Binder replacements against the Anaeromyxobacter arsenical resistance operon repressor

Target repressor: MPVQLTDDEFCSIARALADPQRCEILRRAAAEGEVACSQLVEGVALCQSTVSHHLKELVGAQLLERRREGHFAYFRLRRDVMEAYLEELRTRTLAPPPPRKPAESRARGA

Starting minibinder, 84 residues: MSLKEKKLYLYSLAFELDENIIELISKELDKELEKKAIYLYTSFQKEYEKYKGNLSEEIIEKFKKDILSFFDEYKEVKKKKKNQ

Predicted complex (target, then binder):
Amino acid sequence: MPVQLTDDEFCSIARALADPQRCEILRRAAAEGEVACSQLVEGVALCQSTVSHHLKELVGAQLLERRREGHFAYFRLRRDVMEAYLEELRTRTLAPPPPRKPAESRARGA
Amino acid sequence: MSLKEKKLYLYSLAFELDENIIELISKELDKELEKKAIYLYTSFQKEYEKYKGNLSEEIIEKFKKDILSFFDEYKEVKKKKKNQ
């Protein structure tokens, strides 16, 4: 079943994507499958605290899924959530408006 | 464990420590532990930035030990509050 997004979830994802560093983190997660915080720190030239903040924002928006193995934290792109966001964005902005319901005819001679 | 694996583990611990600090502050659980956690996290950040993440094994082991010790203390504080 495709993921369905509430308005709040859609807006949360939009806010999370409005940062070039978070977009780069997502690109790396997509390319590598599963990433640890430290791998991102080395790869994007950001300090550990900044990467940690961005990861929390992306997990909070459901774009990344955290997996824990003891104290190790790994992050994976939620492709189903991203696909749902892209489809919802396309529907809201690029799809033709739905047909209007025929109104009952009134006032023909009123 | 290789030095790289130890470093990656430490970064995972730092991630969890930051989450615990947020919880400590928001729930006002224990002011002394909050100060300890913030000091530990900022100390780690300073060392990380000073060496651009190129931390020695000695520094990695020190922070690993200190963060794990904090986790034990935090677990006890949460258990105590839950029982009140």

The site combined a helical face of the target, including S38, E42, Q48, S52 and K56, with a strand-and-loop region bearing R66, R68, H71 and F72. Binder helix 1 spanned both, helix 2 lay near target Q48, and helix 3 reached target H71. All structures and binding outcomes here came from computation, not experiment. Each variant was built on the template, meaning the best design so far, and every replacement was in the binder.

1. A14V, E19I and L68S altered an alanine against target Q48, a glutamate touching target K56 and paired with R66, and a leucine on target H71. Swapping them in left a weaker predicted binder, with no reliable pose. Losing the salt bridge to R66 may have contributed.

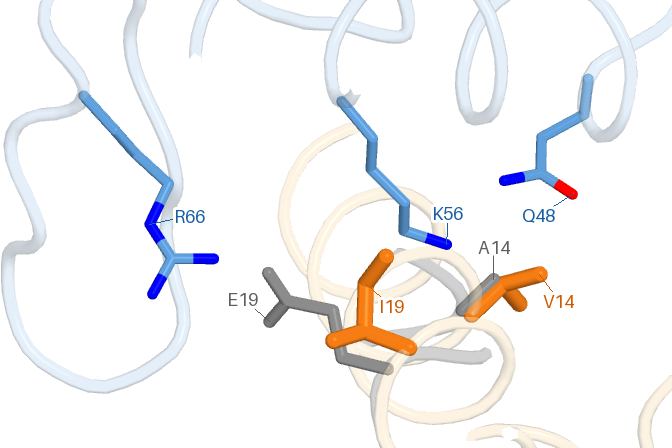
E19I and A14V overlaid on the earlier pose near target Q48, K56 and R66, with old side chains gray, new ones orange and target residues blue. In every panel, a dashed line is a polar contact in that particular model; the text follows the consensus of the predictions, so the two can differ.

2. M1P changed the N-terminus, which had no stable contact, and Q45N shortened a helix 2 residue hydrogen-bonded to target Q48 and S49. The predicted call was enhanced binding, and this became the template. P1 stayed free and N45 only grazed those partners, while binder E16 gained contact with target R68 and binder D18 hydrogen-bonded to target S52. The shorter amide may have let helix 1 settle differently.

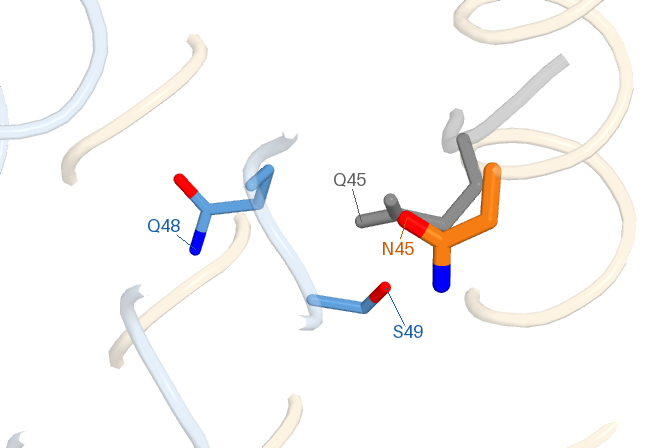
Q45N beside target Q48 and S49.

3. F15H replaced a helix 1 ring nestled among target C37, S52, L55, A73 and F75. It came with Y41F, F44Y and F71I, at residues that respectively skimmed the target's Q48 region, rested on Q48 and rested on H71. With these, the modelled binder held the target more firmly, and all were kept. H15 still met C37 and hydrogen-bonded to S52, F41 lay against Q48 and S49, and Y44 and I71 retained their partners. Binder D18 lost its bonds to target S52 and K56. Histidine plausibly suited a partly polar site, though its effect was not isolated.

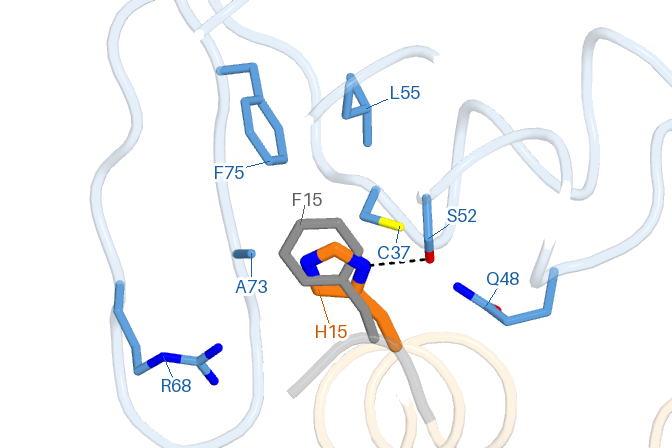
F15H among target C37, S52, L55, A73 and F75.

4. I22D and S56T changed residues without stable contacts, while Y48H replaced a helix 2 tyrosine lying on target V41 and C47. When they entered the template, predicted binding declined sharply, and the variant was dropped. No dependable pose emerged to show which replacement was responsible.

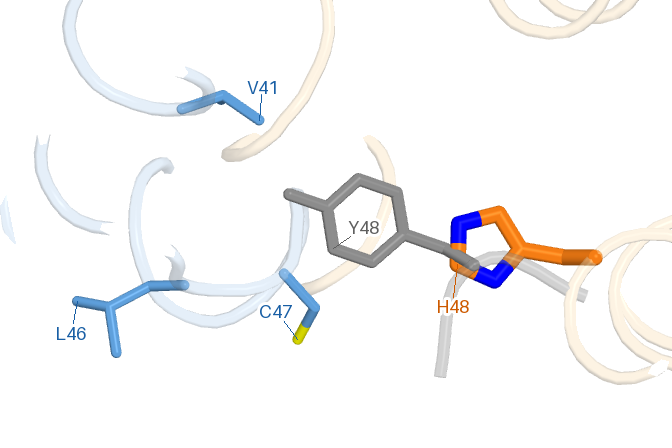
Y48H overlaid on the earlier pose near target V41, L46 and C47.

5. Y9T, Y11N, H15D and N45L came together. Binder Y9 had covered target H71 and F72, Y11 target S38, V41 and E42, and H15 target C37 and S52; N45 had made only glancing contact. Per the model, the set probably lowered affinity greatly, and the binder could not be placed reliably. Stripping three rings from helix 1 likely removed too much packing surface.

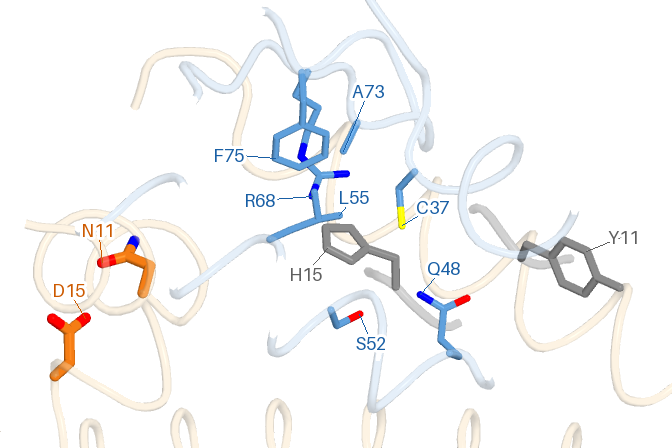
H15D and Y11N overlaid on the earlier pose, with target C37, Q48, S52 and L55.

6. N20Q, at a position without stable contacts, was paired with Y48H, again replacing the tyrosine on target V41 and C47. The swap left a roughly equal predicted binder, so the template stayed. H48 kept only C47, while binder Y44 and the backbone of binder Y11 gained hydrogen bonds to target Q48, perhaps offsetting the lost packing. Y48H alone therefore seemed unlikely to explain variant 4.

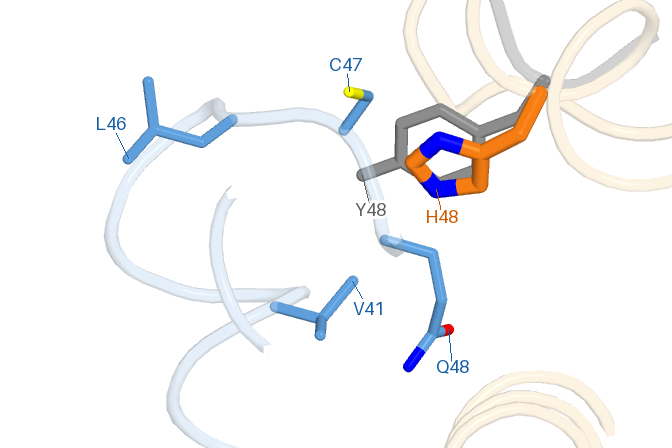
Y48H beside target V41, L46, C47 and Q48.

7. K7R, L8Y, E16H and L68T altered a lysine paired with target E42, a leucine on target S38 and E42, a glutamate bonded to target R68 and H71, and the leucine on target H71. The prediction was much reduced binding, without a trustworthy pose. Crowding at position 8 or loss of the acid at 16 could have been responsible.

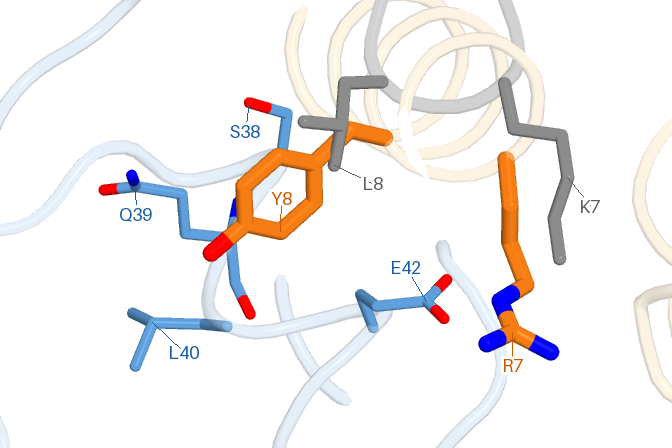
L8Y and K7R overlaid on the earlier pose near target S38, Q39 and E42.

8. Y9F, F41Y and Y48H changed rings resting, respectively, on target H71 and F72, Q48 and S49, and V41 and C47. With them, the binder was predicted to grip more firmly, and it became the template. F9 and Y41 kept those partners, while H48 made only light contact. The hydrogen bonds from binder Y11 and Y44 to target Q48 reappeared; binder E19 lost target R68, and binder L68 lost target H71. Variant 6 had formed the same bonds without benefit, so the contacts did not fully explain the gain.

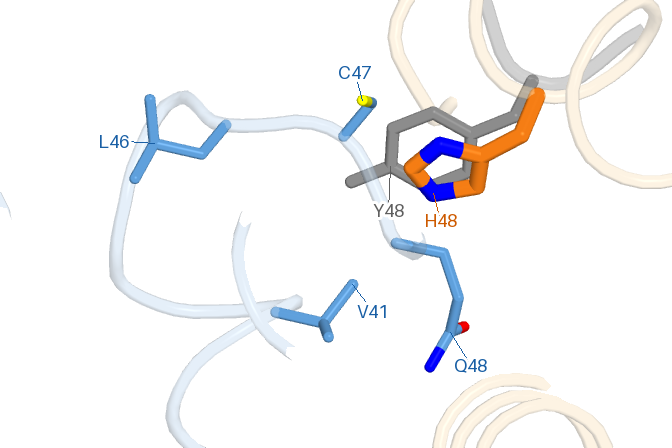
Y48H with target V41, L46, C47 and Q48.

9. K7R changed the partner of target E42, and I22D an isoleucine that by now leaned on target K56. I38K and Y51L changed helix 2 residues with no lasting contact. When these were introduced, computed binding improved, and all were carried forward. R7 kept the E42 salt bridge and D22 formed one with K56. Binder E16 and E19 gained contacts with target R68, and binder L68 returned to target H71. Charge pairing with K56 plausibly helped, although variant 4 showed that D22 did not guarantee a gain in other company.

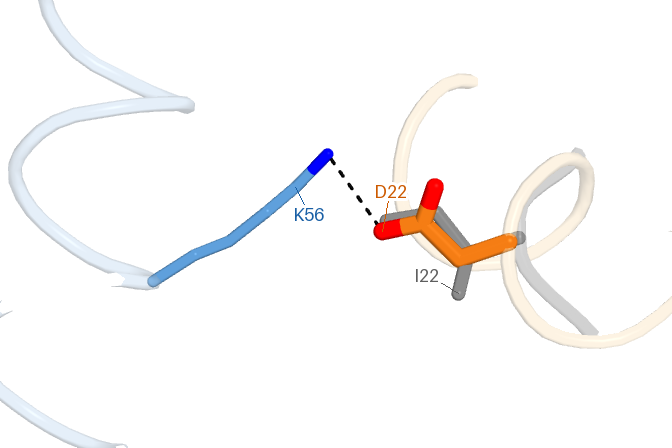
I22D beside target K56.

10. R7L and E19I replaced residues salt-bridged to target E42 and to target R66 and R68, while H48R and L68R replaced those touching target C47 and H71. According to the model, affinity probably fell steeply, and no credible pose remained. Removing salt bridges while adding arginines near an already basic surface was a likely cause.

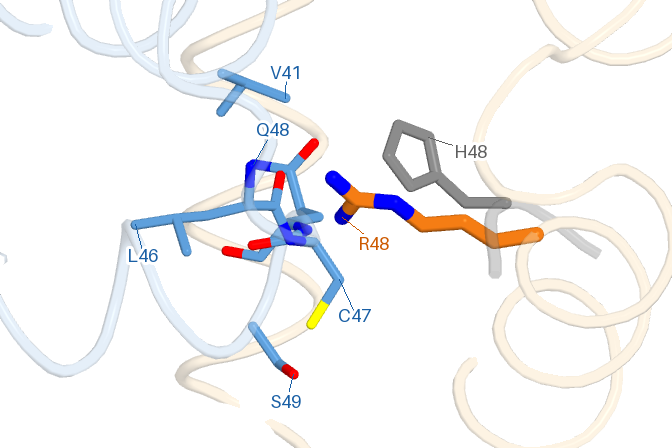
H48R overlaid on the earlier pose near target V41, C47 and Q48.

11. R7K, E19F, D22N and Y44K altered the partners of target E42, R66 and R68, K56, and Q48, respectively. Swapping them in left a far weaker predicted binder with no settled pose. Lysine had served at position 7 before, so suspicion fell on the two lost acids and the lost tyrosine.

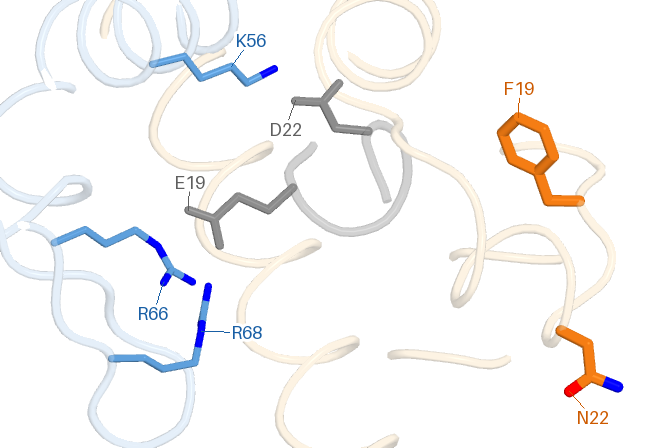
E19F and D22N overlaid on the earlier pose near target K56, R66 and R68.

12. L8H replaced the leucine on target S38 and E42, and Y41T the ring on target S49. The computed call was strongly reduced binding, with placement uncertain. A polar ring at 8 and a short side chain at 41 may each have packed poorly.

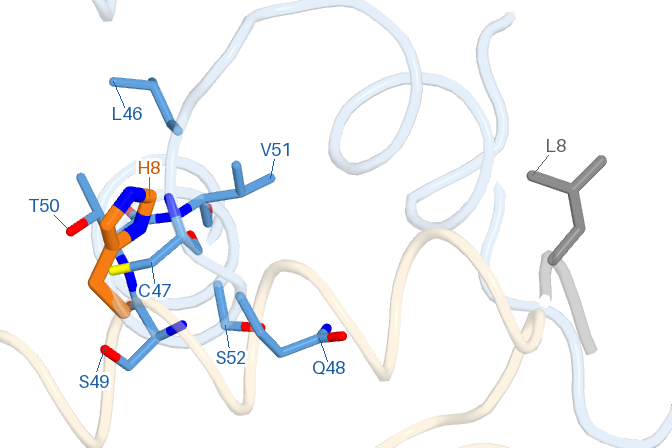
L8H overlaid on the earlier pose, with target L46 through S52.

13. L8Y and E19Y put tyrosines in place of that same leucine and the glutamate bridging target R66 and R68. With them, the modelled binder held the target much less firmly and had no reliable pose. Tyrosine presumably reproduced neither leucine's compact shape nor glutamate's charge, though the two effects were not separated.

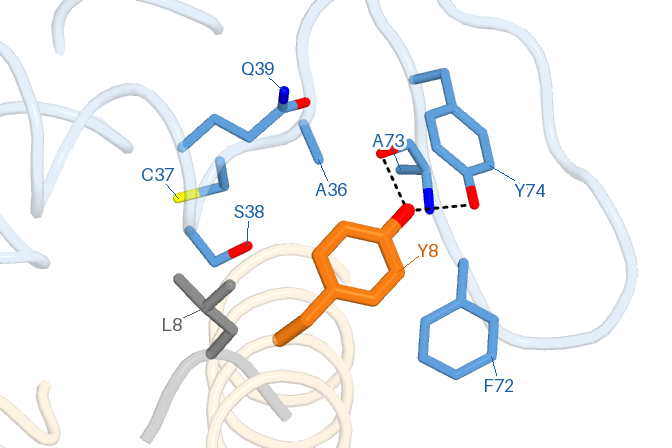
L8Y with target C37, S38, Q39 and F72.

14. R7K, L8N, H15F and H48F changed the partners of target E42, S38 and E42, C37 and S52, and C47, respectively. On their introduction, expected binding declined steeply, leaving no dependable contacts to inspect. Binder K7 and F15 had both appeared in earlier templates, making the polar N8 a reasonable suspect, though F15 also gave up the hydrogen bond to target S52.

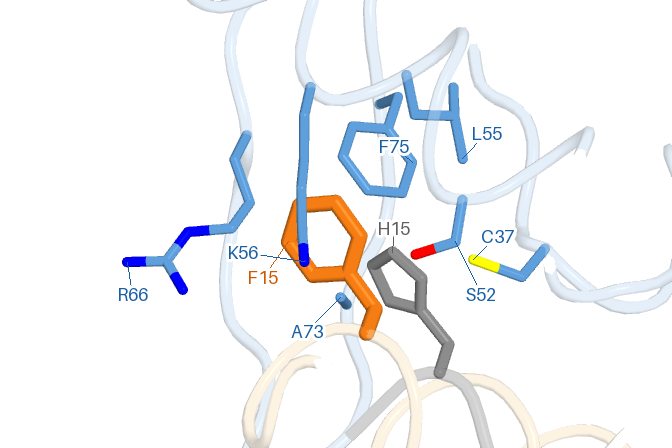
H15F among target C37, S52, L55, A73 and F75.

15. K4E reversed a charge that brushed target E42, H15D replaced the ring on target C37 and S52, E16D shortened the acid bonded to target R68 and H71, and F63I changed a residue without stable contact. Per the model, affinity probably dropped greatly, and the pose was unresolved. As in variant 5, aspartate may have been too small and too charged for position 15.

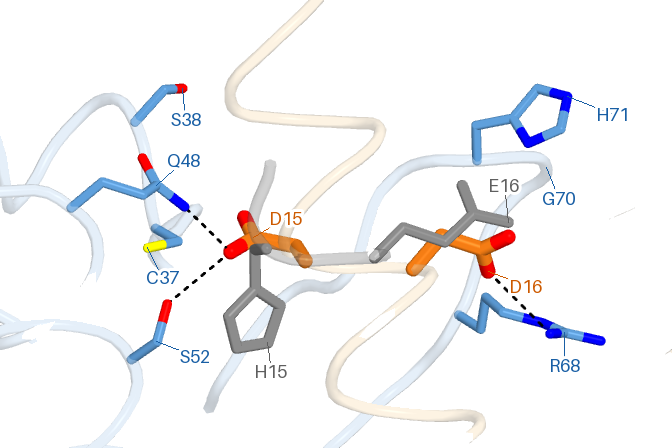
H15D and E16D with target C37, S52, R68 and H71.

16. F9Y added a hydroxyl to the ring on target H71 and F72, and Y44F removed one from the ring hydrogen-bonded to target Q48. The swap left a weaker predicted binder and was not kept. Both rings still packed, and binder Y41 gained contact with Q48, but the hydrogen bonds to Q48 from position 44 and the binder's Y11 backbone disappeared. That loss offered the simplest explanation, although F9Y could have contributed.

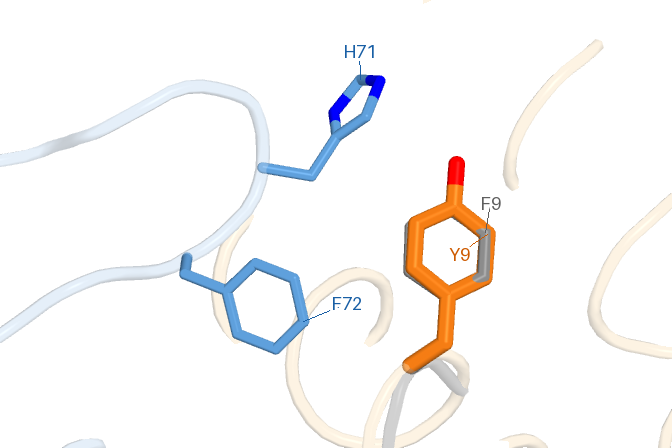
F9Y beside target H71 and F72.

The best design was variant 9, with a confidently modelled interface and far better predicted binding than the start. It carried M1P, K7R, Y9F, F15H, I22D, I38K, F44Y, Q45N, Y48H, Y51L and F71I.

Final sequence: PSLKEKRLFLYSLAHELDENIDELISKELDKELEKKAKYLYTSYNKEHEKLKGNLSEEIIEKFKKDILSFIDEYKEVKKKKKNQ

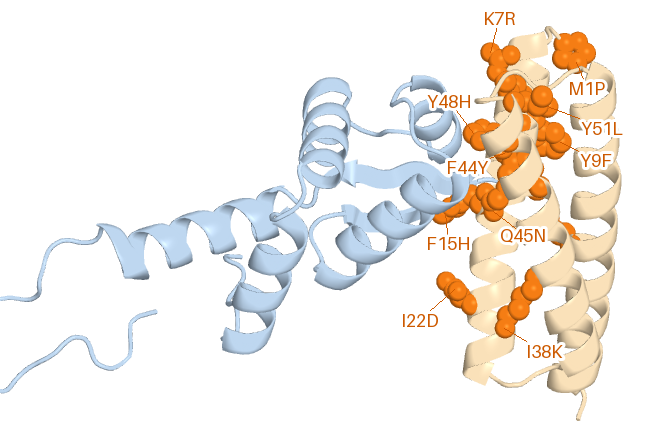
The final complex, with the target pale blue, the binder pale orange and side chains differing from the start as orange spheres.

Overall, the predictions favored an interface carried by binder helix 1. Its acids E16, E19, D18 and D22 met the target's basic R68, R66 and K56, and a basic residue at position 7 met target E42. Packing came from binder L8 and Y11 near target S38, and from binder F9, L13 and helix 3's L68 around target H71. Histidine at 15 supplied both a ring against target C37 and a hydrogen bond to target S52. On helix 2, the favored arrangement was a ring at 41, tyrosine at 44 for target Q48, asparagine at 45 for the target's S49 backbone, and histidine or tyrosine at 48.

The predictions disfavored every variant that replaced binder L8, E16, E19 or L68, put aspartate at 15, or gave up Y44. Because replacements always came in groups, these were patterns to avoid rather than proven single-residue effects.